# A nanobody against a Streptosporangiaceae secreted protein

The starting design is a 124-residue nanobody that lies with its CDR2 loop along one strand of its target, a putative secreted protein from Streptosporangiaceae. Every structure and outcome described here comes from computation, and no affinity has been measured.

The target, possibly one domain of the full protein: MPRLVPAAASLTLALALASGCANGGAVSHYGKVVQGERDTTVNVRVTPGDRFSLAVPDTTAAGEDWTLITPPDPKVSSYISEEHVEEPSGTPGSTYFVLNAKKPGTTDVVVSPCPSCPPATFHITVSDQQS

The starting nanobody: QVQLQESGGGLVQAGGSLRLSCTVSGRTSSNIPMGWFRQAAGKGREFVAAMQEGLDITYHTDSVKGRFTISKDSAKNTMYLQMNSLKPEDTAVYYCAHFKSPTARLSEDDVANWGQGTQVTVSS

The two are predicted to dock like this:
């Protein structure tokens, strides 16, 4: 119990995602991962009840300070967490915005790495029909 | 192993439309992004649009959002870029691209295979 190691908790967060997500119906902590980039718009369809994440690349060793400019409409999708994940192989890490799809509808999520930067925009359609 | 063949480029007046086609052969996965880049004279190759059909995701650079639409005809294994409301700034060689993996970033460094390119020229 005295091994409340905060650094191990960061690594265990990665391990806890692998081990702790089996209960309560969640497939994985991140669910469907949707990649985005600054100066782009992503259109994605998800089904009610889906867990999904909006992932954006960090481009510096210090990381990007991605901020949530437009949160999802809470009637359509809930927002769970913002999580930074480092890549072990020298590939730049990513910031994940973790969401659950709730009810049919559309919502935008807009994130930006700086106040004057072109944003990454996610246009999300939640629908019962996957095709 | 993946082979990409573009067609549909040409000369068009500003405000006009063109549809680019990319016929794909070889082994692919619907979760791996496929899309389009463009290169204007004297500039680097820049991302335009992509899709991950198996994940029902499409991507557009914001300068073409609302004007360009990416799609696929699965029966013909052909990806399309419908380009509407064309501007002189859209003049470039357009390249079909097949990315390296399902989690590839949308940069030319993450492209595994390229087509030969097709010229689009928009005159004012």
């Amino acid at each position: 119990m005295p091994r409340l190691v905060p650094a191990a908790a960061s690594l265990t967060l990665a391990l806890a995602l692998a081990s702790g997500c089996a209960n309560g119906g969640a497939v994985s902590h991140y669910g469907k991962v949707v990649q985005g980039e600054r100066d782009t718009t992503v259109n994605v369809r998800v089904t009610p009840g889906d867990r999904f994440s909006l992932a954006v690349p960090d481009t510096t060793a210090a990381g990007e300070d991605w901020t949530l400019i437009t949160p999802p409409d809470p009637k359509v999708s809930s927002y769970i967490s913002e999580e930074h994940v480092e890549e072990p192989s020298g590939t730049p890490g990513s910031t994940y915005f973790v969401l659950n799809a709730k009810k049919p509808g559309t919502t935008d999520v807009v994130v930006s790495p700086c106040p004057s930067c072109p944003p990454a925009t996610f246009h999300i359609t939640v629908s019962d029909q996957q095709s | 192993q993946v082979q990409l063949q573009e067609s549909g480029g040409g000369l068009v007046q500003a405000g006009g439309s063109l549809r680019l086609s990319c016929t794909v052969s070889g082994r692919t996965s619907s979760n791996i992004p496929m899309g389009w880049f463009r290169q204007a004279a004297g500039k680097g190759r820049e991302f335009v649009a992509a899709m991950q059909e198996g994940l029902d995701i499409t991507y557009h650079t914001d300068s073409v959002k609302g004007r360009f639409t990416i799609s696929k005809d699965s029966a013909k294994n052909t990806m399309y870029l419908q380009m509407n409301s064309l501007k002189p700034e859209d003049t470039a060689v357009y390249y079909c691209a097949h990315f390296k993996s399902p989690t590839a970033r949308l940069s030319e460094d993450d492209v595994a295979n390229w087509g030969q390119g097709t010229q689009v020229t928009v005159s004012s």

Residues are numbered sequentially along each chain, without an antibody numbering scheme. Binder D56, T58, H60 and D62 pair backbone to backbone with target R45, N43, T41 and D39, respectively, much as strands do in a sheet. Between them, binder I57 rests on target K32, V34 and V44, and binder Y59 on target V42. From CDR3, binder R105 and L106 reach target P57 and E37.

## Position 55 and the neighboring loops

What happens when L55D in CDR2 is combined with T103N in CDR3? The pair is predicted to diminish binding sharply. In the starting design, the backbone of binder L55 hydrogen-bonds to target K32, while binder T103 only grazes target Q35. The mutant has no reliable placement on the target, so its contacts cannot tell us which replacement is responsible.

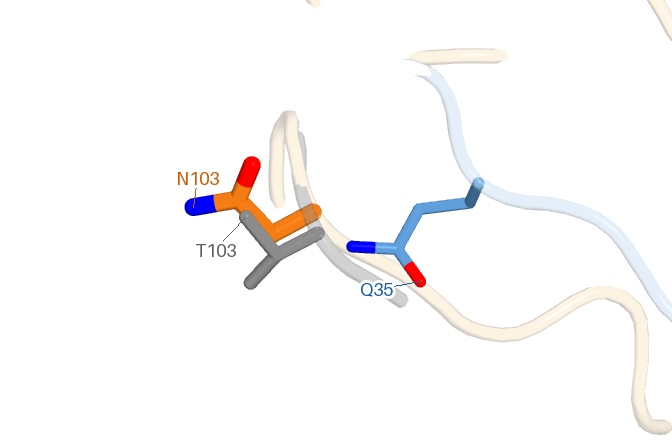
T103N near target Q35, overlaid on the earlier design's pose, with the old side chain in gray, the new one in orange and target residues in blue. These views use one predicted model apiece and draw its polar contacts as dashes; the text follows the consensus of the predictions, so the two can differ.

What does L55D do by itself? It is predicted to diminish binding, though less than the pair does. Binder D55 rests against target K32, but the backbone hydrogen bond is gone. An aspartate beside a lysine might suggest a salt bridge, yet none forms, so the mutant appears to give up a bond without compensation.

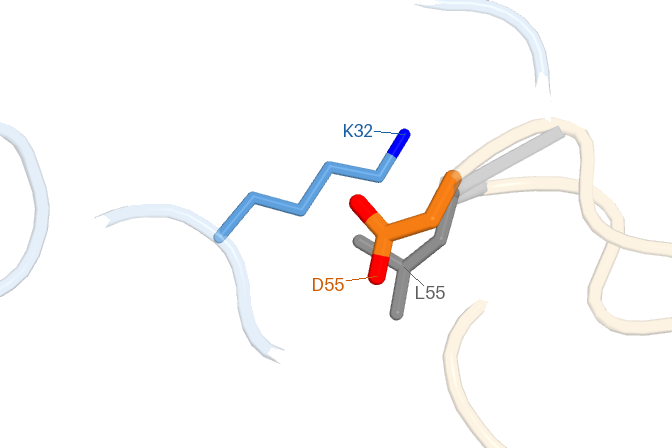
L55D beside target K32.

How does A104S, in CDR3, compare with the start? Predicted binding is essentially unchanged. Binder A104 has no consistent contact with the target, and serine merely brushes target Q35. The added hydroxyl seems to find no useful partner, and the alanine stays.

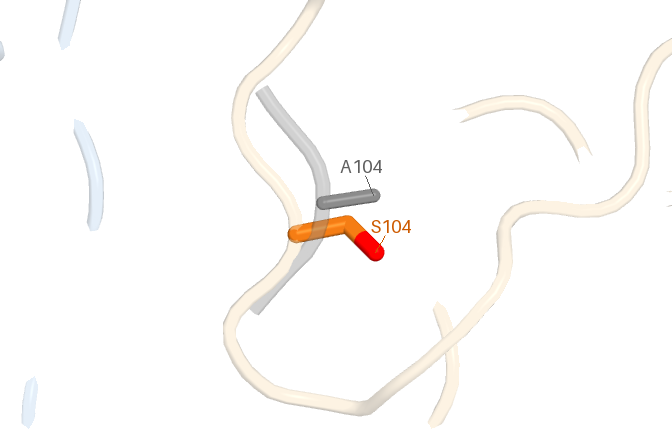
A104S, with no target residue close enough to be drawn.

What about L55Y in CDR2 together with R105N in CDR3? This mutant is predicted to diminish binding greatly, and it adopts no dependable pose. It puts a bulky ring where the binder meets target K32 and shortens the side chain that lay on target P57. Either change could be the cause.

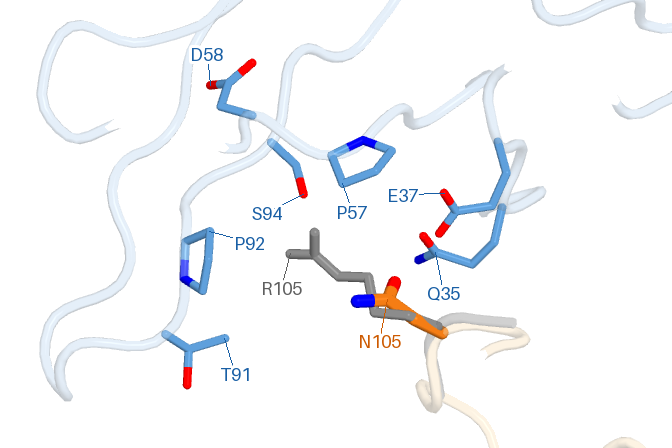
R105N overlaid on the earlier design's pose, among target Q35, E37, P57, D58, T91, P92 and S94.

How does the design respond to N31D in CDR1 with L55Q in CDR2? Together they are predicted to boost binding, and the mutant becomes the best design so far. Binder Q55 keeps the backbone hydrogen bond to target K32 that aspartate lost, while position 31 has no lasting target contact before or after. No new contact explains the gain, and neither replacement can take the credit alone. Both are carried forward.

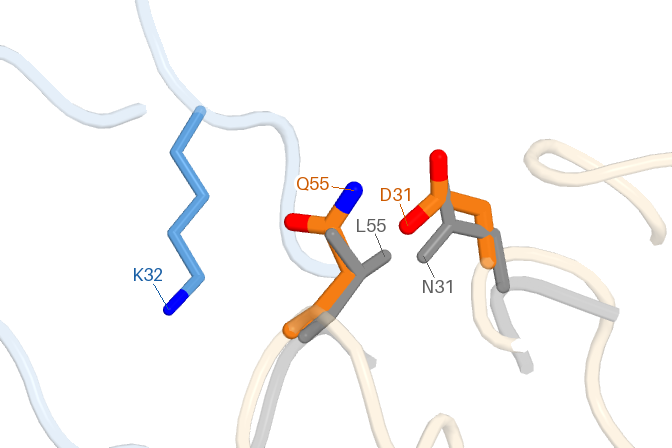
L55Q and N31D, with target K32.

## The CDR2 strand and CDR3 beside it

What if Y59R exchanges a CDR2 ring for a long, charged side chain? The replacement is predicted to boost binding. Like the tyrosine, binder R59 lies against target V42, but it also hydrogen-bonds to the backbone of target Q35. Arginine probably suits this site because its hydrocarbon stem can cover the valine while its tip donates a hydrogen bond.

The gain comes even though binder I57 loses its contact with target K32, and binder K65 its hydrogen bond to target T41. R59 joins the best design so far.

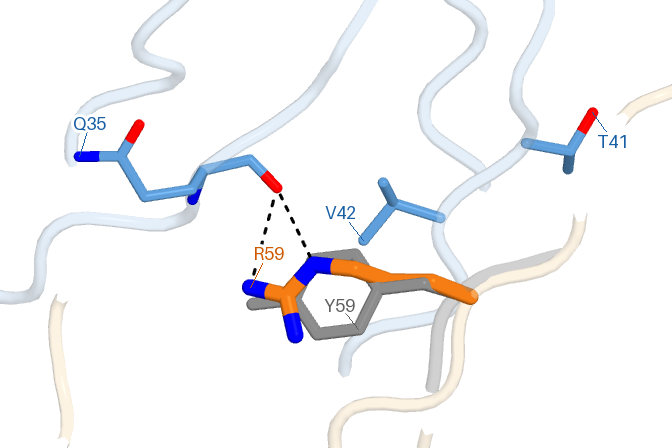
Y59R with target Q35, T41 and V42.

Two residues earlier in CDR2, what is the effect of I57T? A large loss follows: the replacement is predicted to diminish binding heavily. Threonine still touches target V44, as isoleucine does, and binder Q55 even gains a hydrogen bond to the backbone of target V33. The contacts alone therefore do not explain the drop. A smaller, more polar side chain may cover this valine-rich patch less well, and I57 is retained.

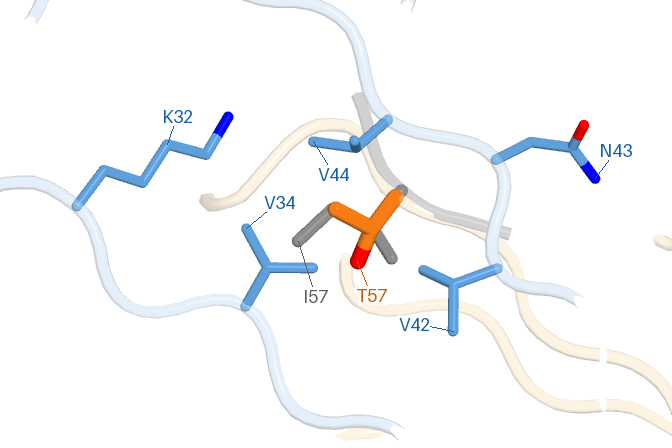
I57T among target K32, V34, V42, N43 and V44.

Back in CDR3, how does T103P fare? Proline is predicted to diminish binding relative to the best design so far. Both residues make only glancing contact with target Q35, so the cause may lie within the binder. Proline restricts the backbone and lacks an amide hydrogen, which could alter the loop's shape.

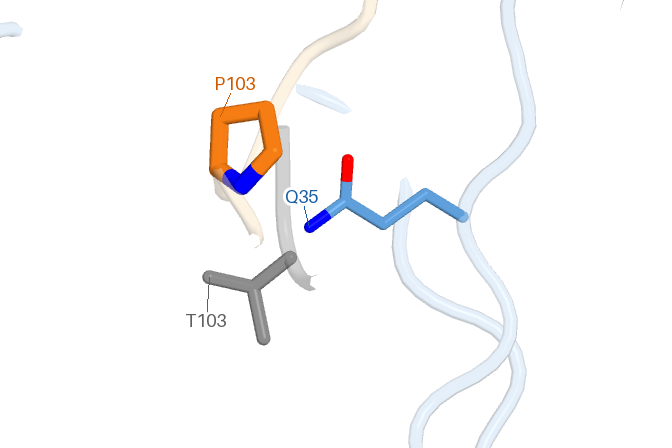
T103P near target Q35.

What comes of pairing T58I with R59Y, a return to tyrosine, in CDR2? The combination is predicted to diminish binding. Binder I58 preserves the backbone pairing with target N43 but cannot make threonine's additional hydrogen bond to that residue. Binder Y59 leans on target Q35 and V42 without bonding to the Q35 backbone.

Binder R105 picks up a hydrogen bond to the backbone of target G93, which apparently does not make up the difference. How the loss divides between the two replacements is unknown.

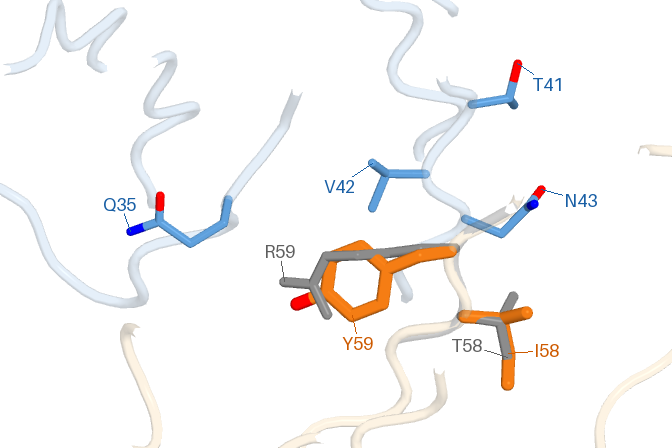
R59Y and T58I with target Q35, T41, V42 and N43.

And if R59F in CDR2 accompanies R105T in CDR3? Changing both arginines is predicted to diminish binding severely, and no convincing complex emerges. In the best design so far, binder R105 lies on target P57 and hydrogen-bonds to target S94 and the backbone of target P92. Threonine is probably too short to do the same, and phenylalanine cannot supply R59's bond to target Q35. This mutant does not separate the two effects.

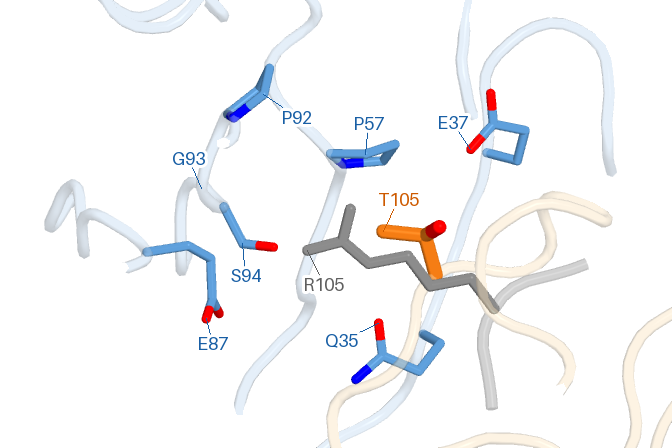
R105T with target Q35, E37, P57, E87, P92, G93 and S94.

What does D56A do at the near end of the CDR2 strand? This single replacement is predicted to diminish binding drastically, leaving the binder without a well-defined pose. Binder D56 pairs with the backbone of target R45, rests against it and forms a salt bridge with it. Alanine could in principle keep the backbone pairing, so the carboxylate is the likely anchor.

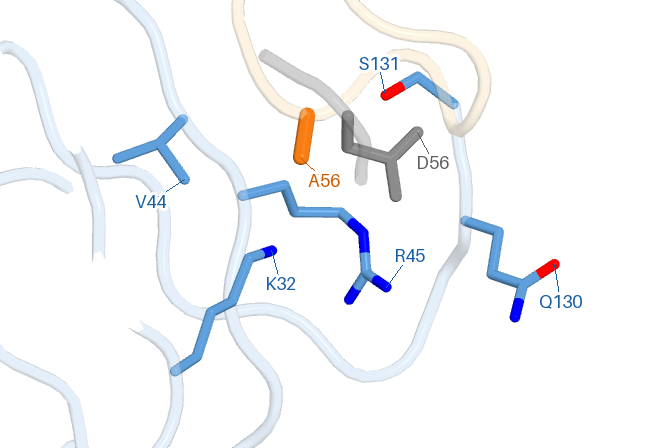
D56A overlaid on the earlier design's pose, near target K32, V44, R45, Q130 and S131.

## Positions 103 to 105 and 57 to 59

What does T103N do alone, in a binder that now carries D31, Q55 and R59? Here it is predicted to boost binding, giving a new best design so far. Binder N103 only skims target V33 and Q35, but contacts appear elsewhere. Binder I57 settles on target V34, binder K65 regains its hydrogen bond to target T41, and binder R105 bonds to the backbone of target G93.

The benefit is plausibly indirect, through a better seating of the whole binder. The same replacement was part of a much poorer mutant alongside L55D, so its effect seems to depend on the surrounding sequence.

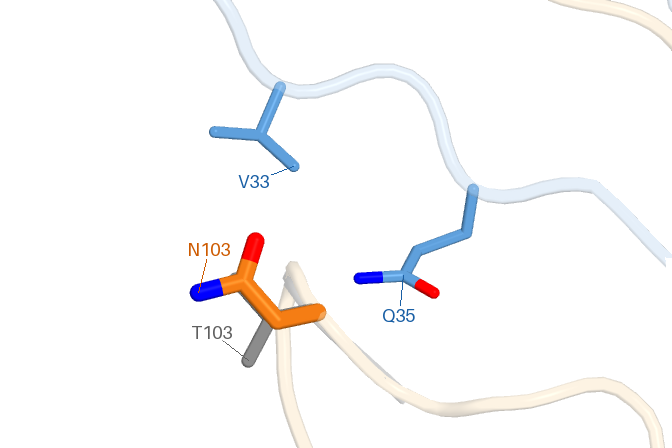
T103N near target V33 and Q35.

How does CDR2 respond to I57G together with T58D? These replacements are predicted to diminish binding by a wide margin, and the mutant cannot be placed with confidence. Glycine removes the side chain that now covers target K32, V34 and V44, and it makes the backbone more flexible. Aspartate introduces a charge where threonine hydrogen-bonds to target N43. Either could unsettle the strand pairing.

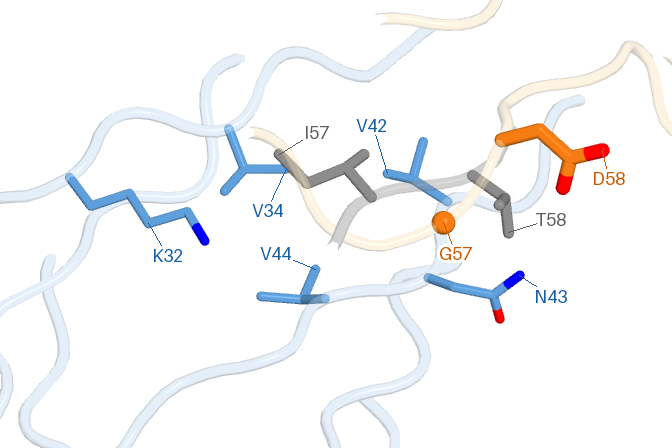
I57G and T58D with target K32, V34, V42, N43 and V44.

What happens with R105M alone in CDR3? Methionine is predicted to diminish binding steeply, with no trustworthy pose remaining. Binder R105 lies on target P57 and hydrogen-bonds to target S94 and the backbones of target P92 and G93. Methionine is long and could offer packing, but it has no charge and cannot donate those bonds. Arginine's polar tip thus appears to matter, which also fits the earlier double mutants carrying asparagine or threonine here.

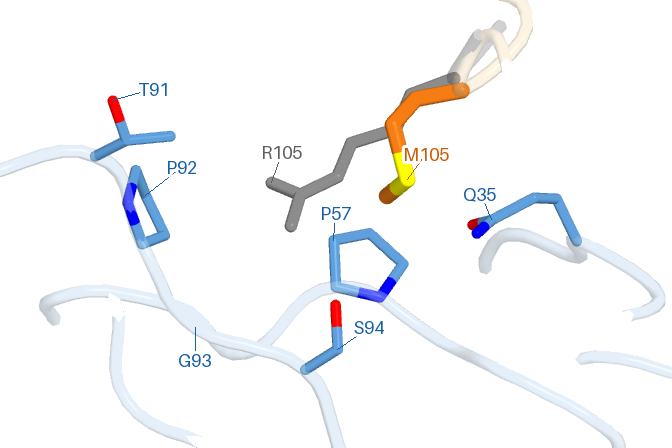
R105M overlaid on the earlier design's pose, among target Q35, P57, T91, P92, G93 and S94.

What does R59Y show when binder T58 is left in place? Returning to tyrosine is predicted to diminish binding. Contact with target V42 survives, while the hydrogen bond to the backbone of target Q35 disappears. This mirrors the earlier Y59R result and supports the inference that the bond gives arginine its advantage.

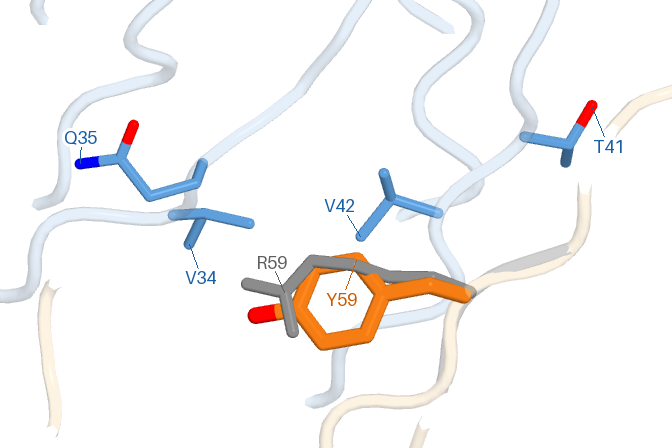
R59Y with target V34, Q35, T41 and V42.

In CDR3, what follows from A104K? Lysine is predicted to diminish binding strongly. Old and new side chains alike scarcely reach target Q35, so direct contacts offer no explanation. Since little serine made no difference earlier, lysine's length or its positive charge next to binder R105 may disturb the loop.

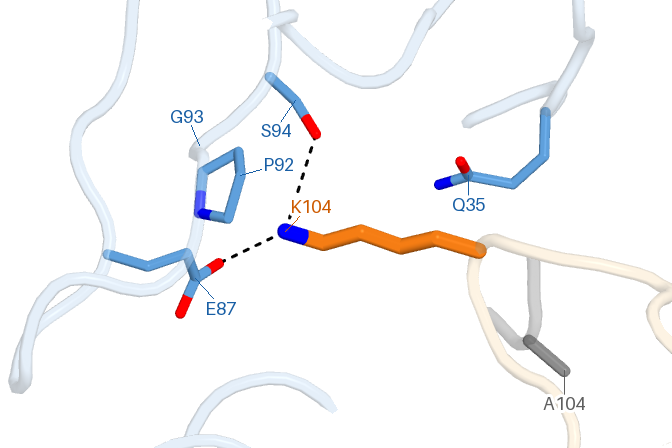
A104K with target Q35, E87, P92, G93 and S94.

And what of N103G, one residue earlier? Removing the side chain is predicted to diminish binding, so N103 stays. Glycine keeps a faint contact with target Q35 and loses the one with target V33. That small change hardly explains the result. As with proline, altered backbone freedom may affect how CDR3 sits.

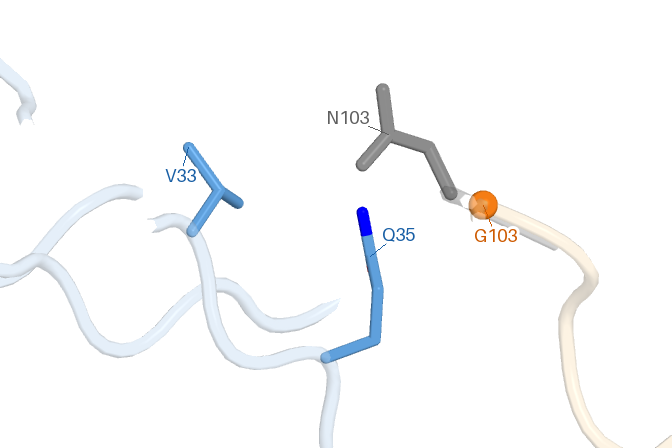
N103G near target V33 and Q35.

## The whole interface

The best design overall carries N31D, L55Q, Y59R and T103N. It is predicted to bind far better than the start, with a confidently modelled interface.

Its sequence: QVQLQESGGGLVQAGGSLRLSCTVSGRTSSDIPMGWFRQAAGKGREFVAAMQEGQDITRHTDSVKGRFTISKDSAKNTMYLQMNSLKPEDTAVYYCAHFKSPNARLSEDDVANWGQGTQVTVSS

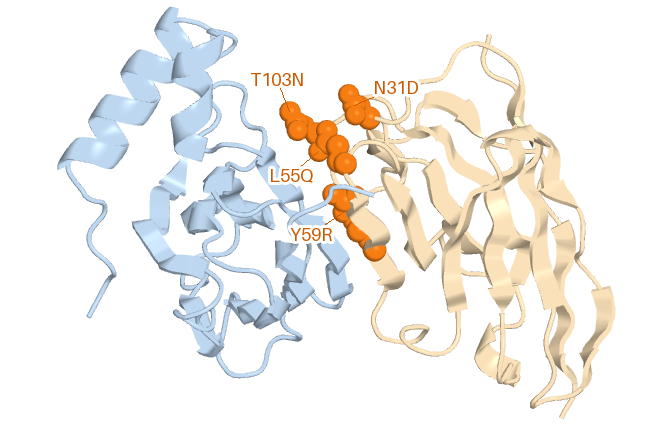
The final complex, with the target in pale blue, the binder in pale orange and the side chains that differ from the start as orange spheres.

The predictions favor a binder that pairs its backbone along target D39, T41, N43 and R45 and presents suitable side chains along that strand. These are an aspartate at binder position 56 for target R45, a sizeable hydrophobic residue at 57 for target V34 and V44, and an arginine at 59 to cover target V42 and reach the Q35 backbone. Threonine at 58 adds a hydrogen bond to target N43, although it is never changed alone. Binder framework residues F47, H60, T61, D62 and K65 extend the contact over target D39 to T41, but their alternatives are untested.

In CDR3, the predictions favor arginine at 105 for target P57, P92, G93 and S94, supported by a small residue at 104 and, in this background, asparagine at 103. Glutamine at 55 is favored as a pair with aspartate at 31. They argue against aspartate at 55, tyrosine at 59, proline or glycine at 103 and lysine at 104, and especially against losing the charge at 56 or 105 or the hydrophobic bulk at 57.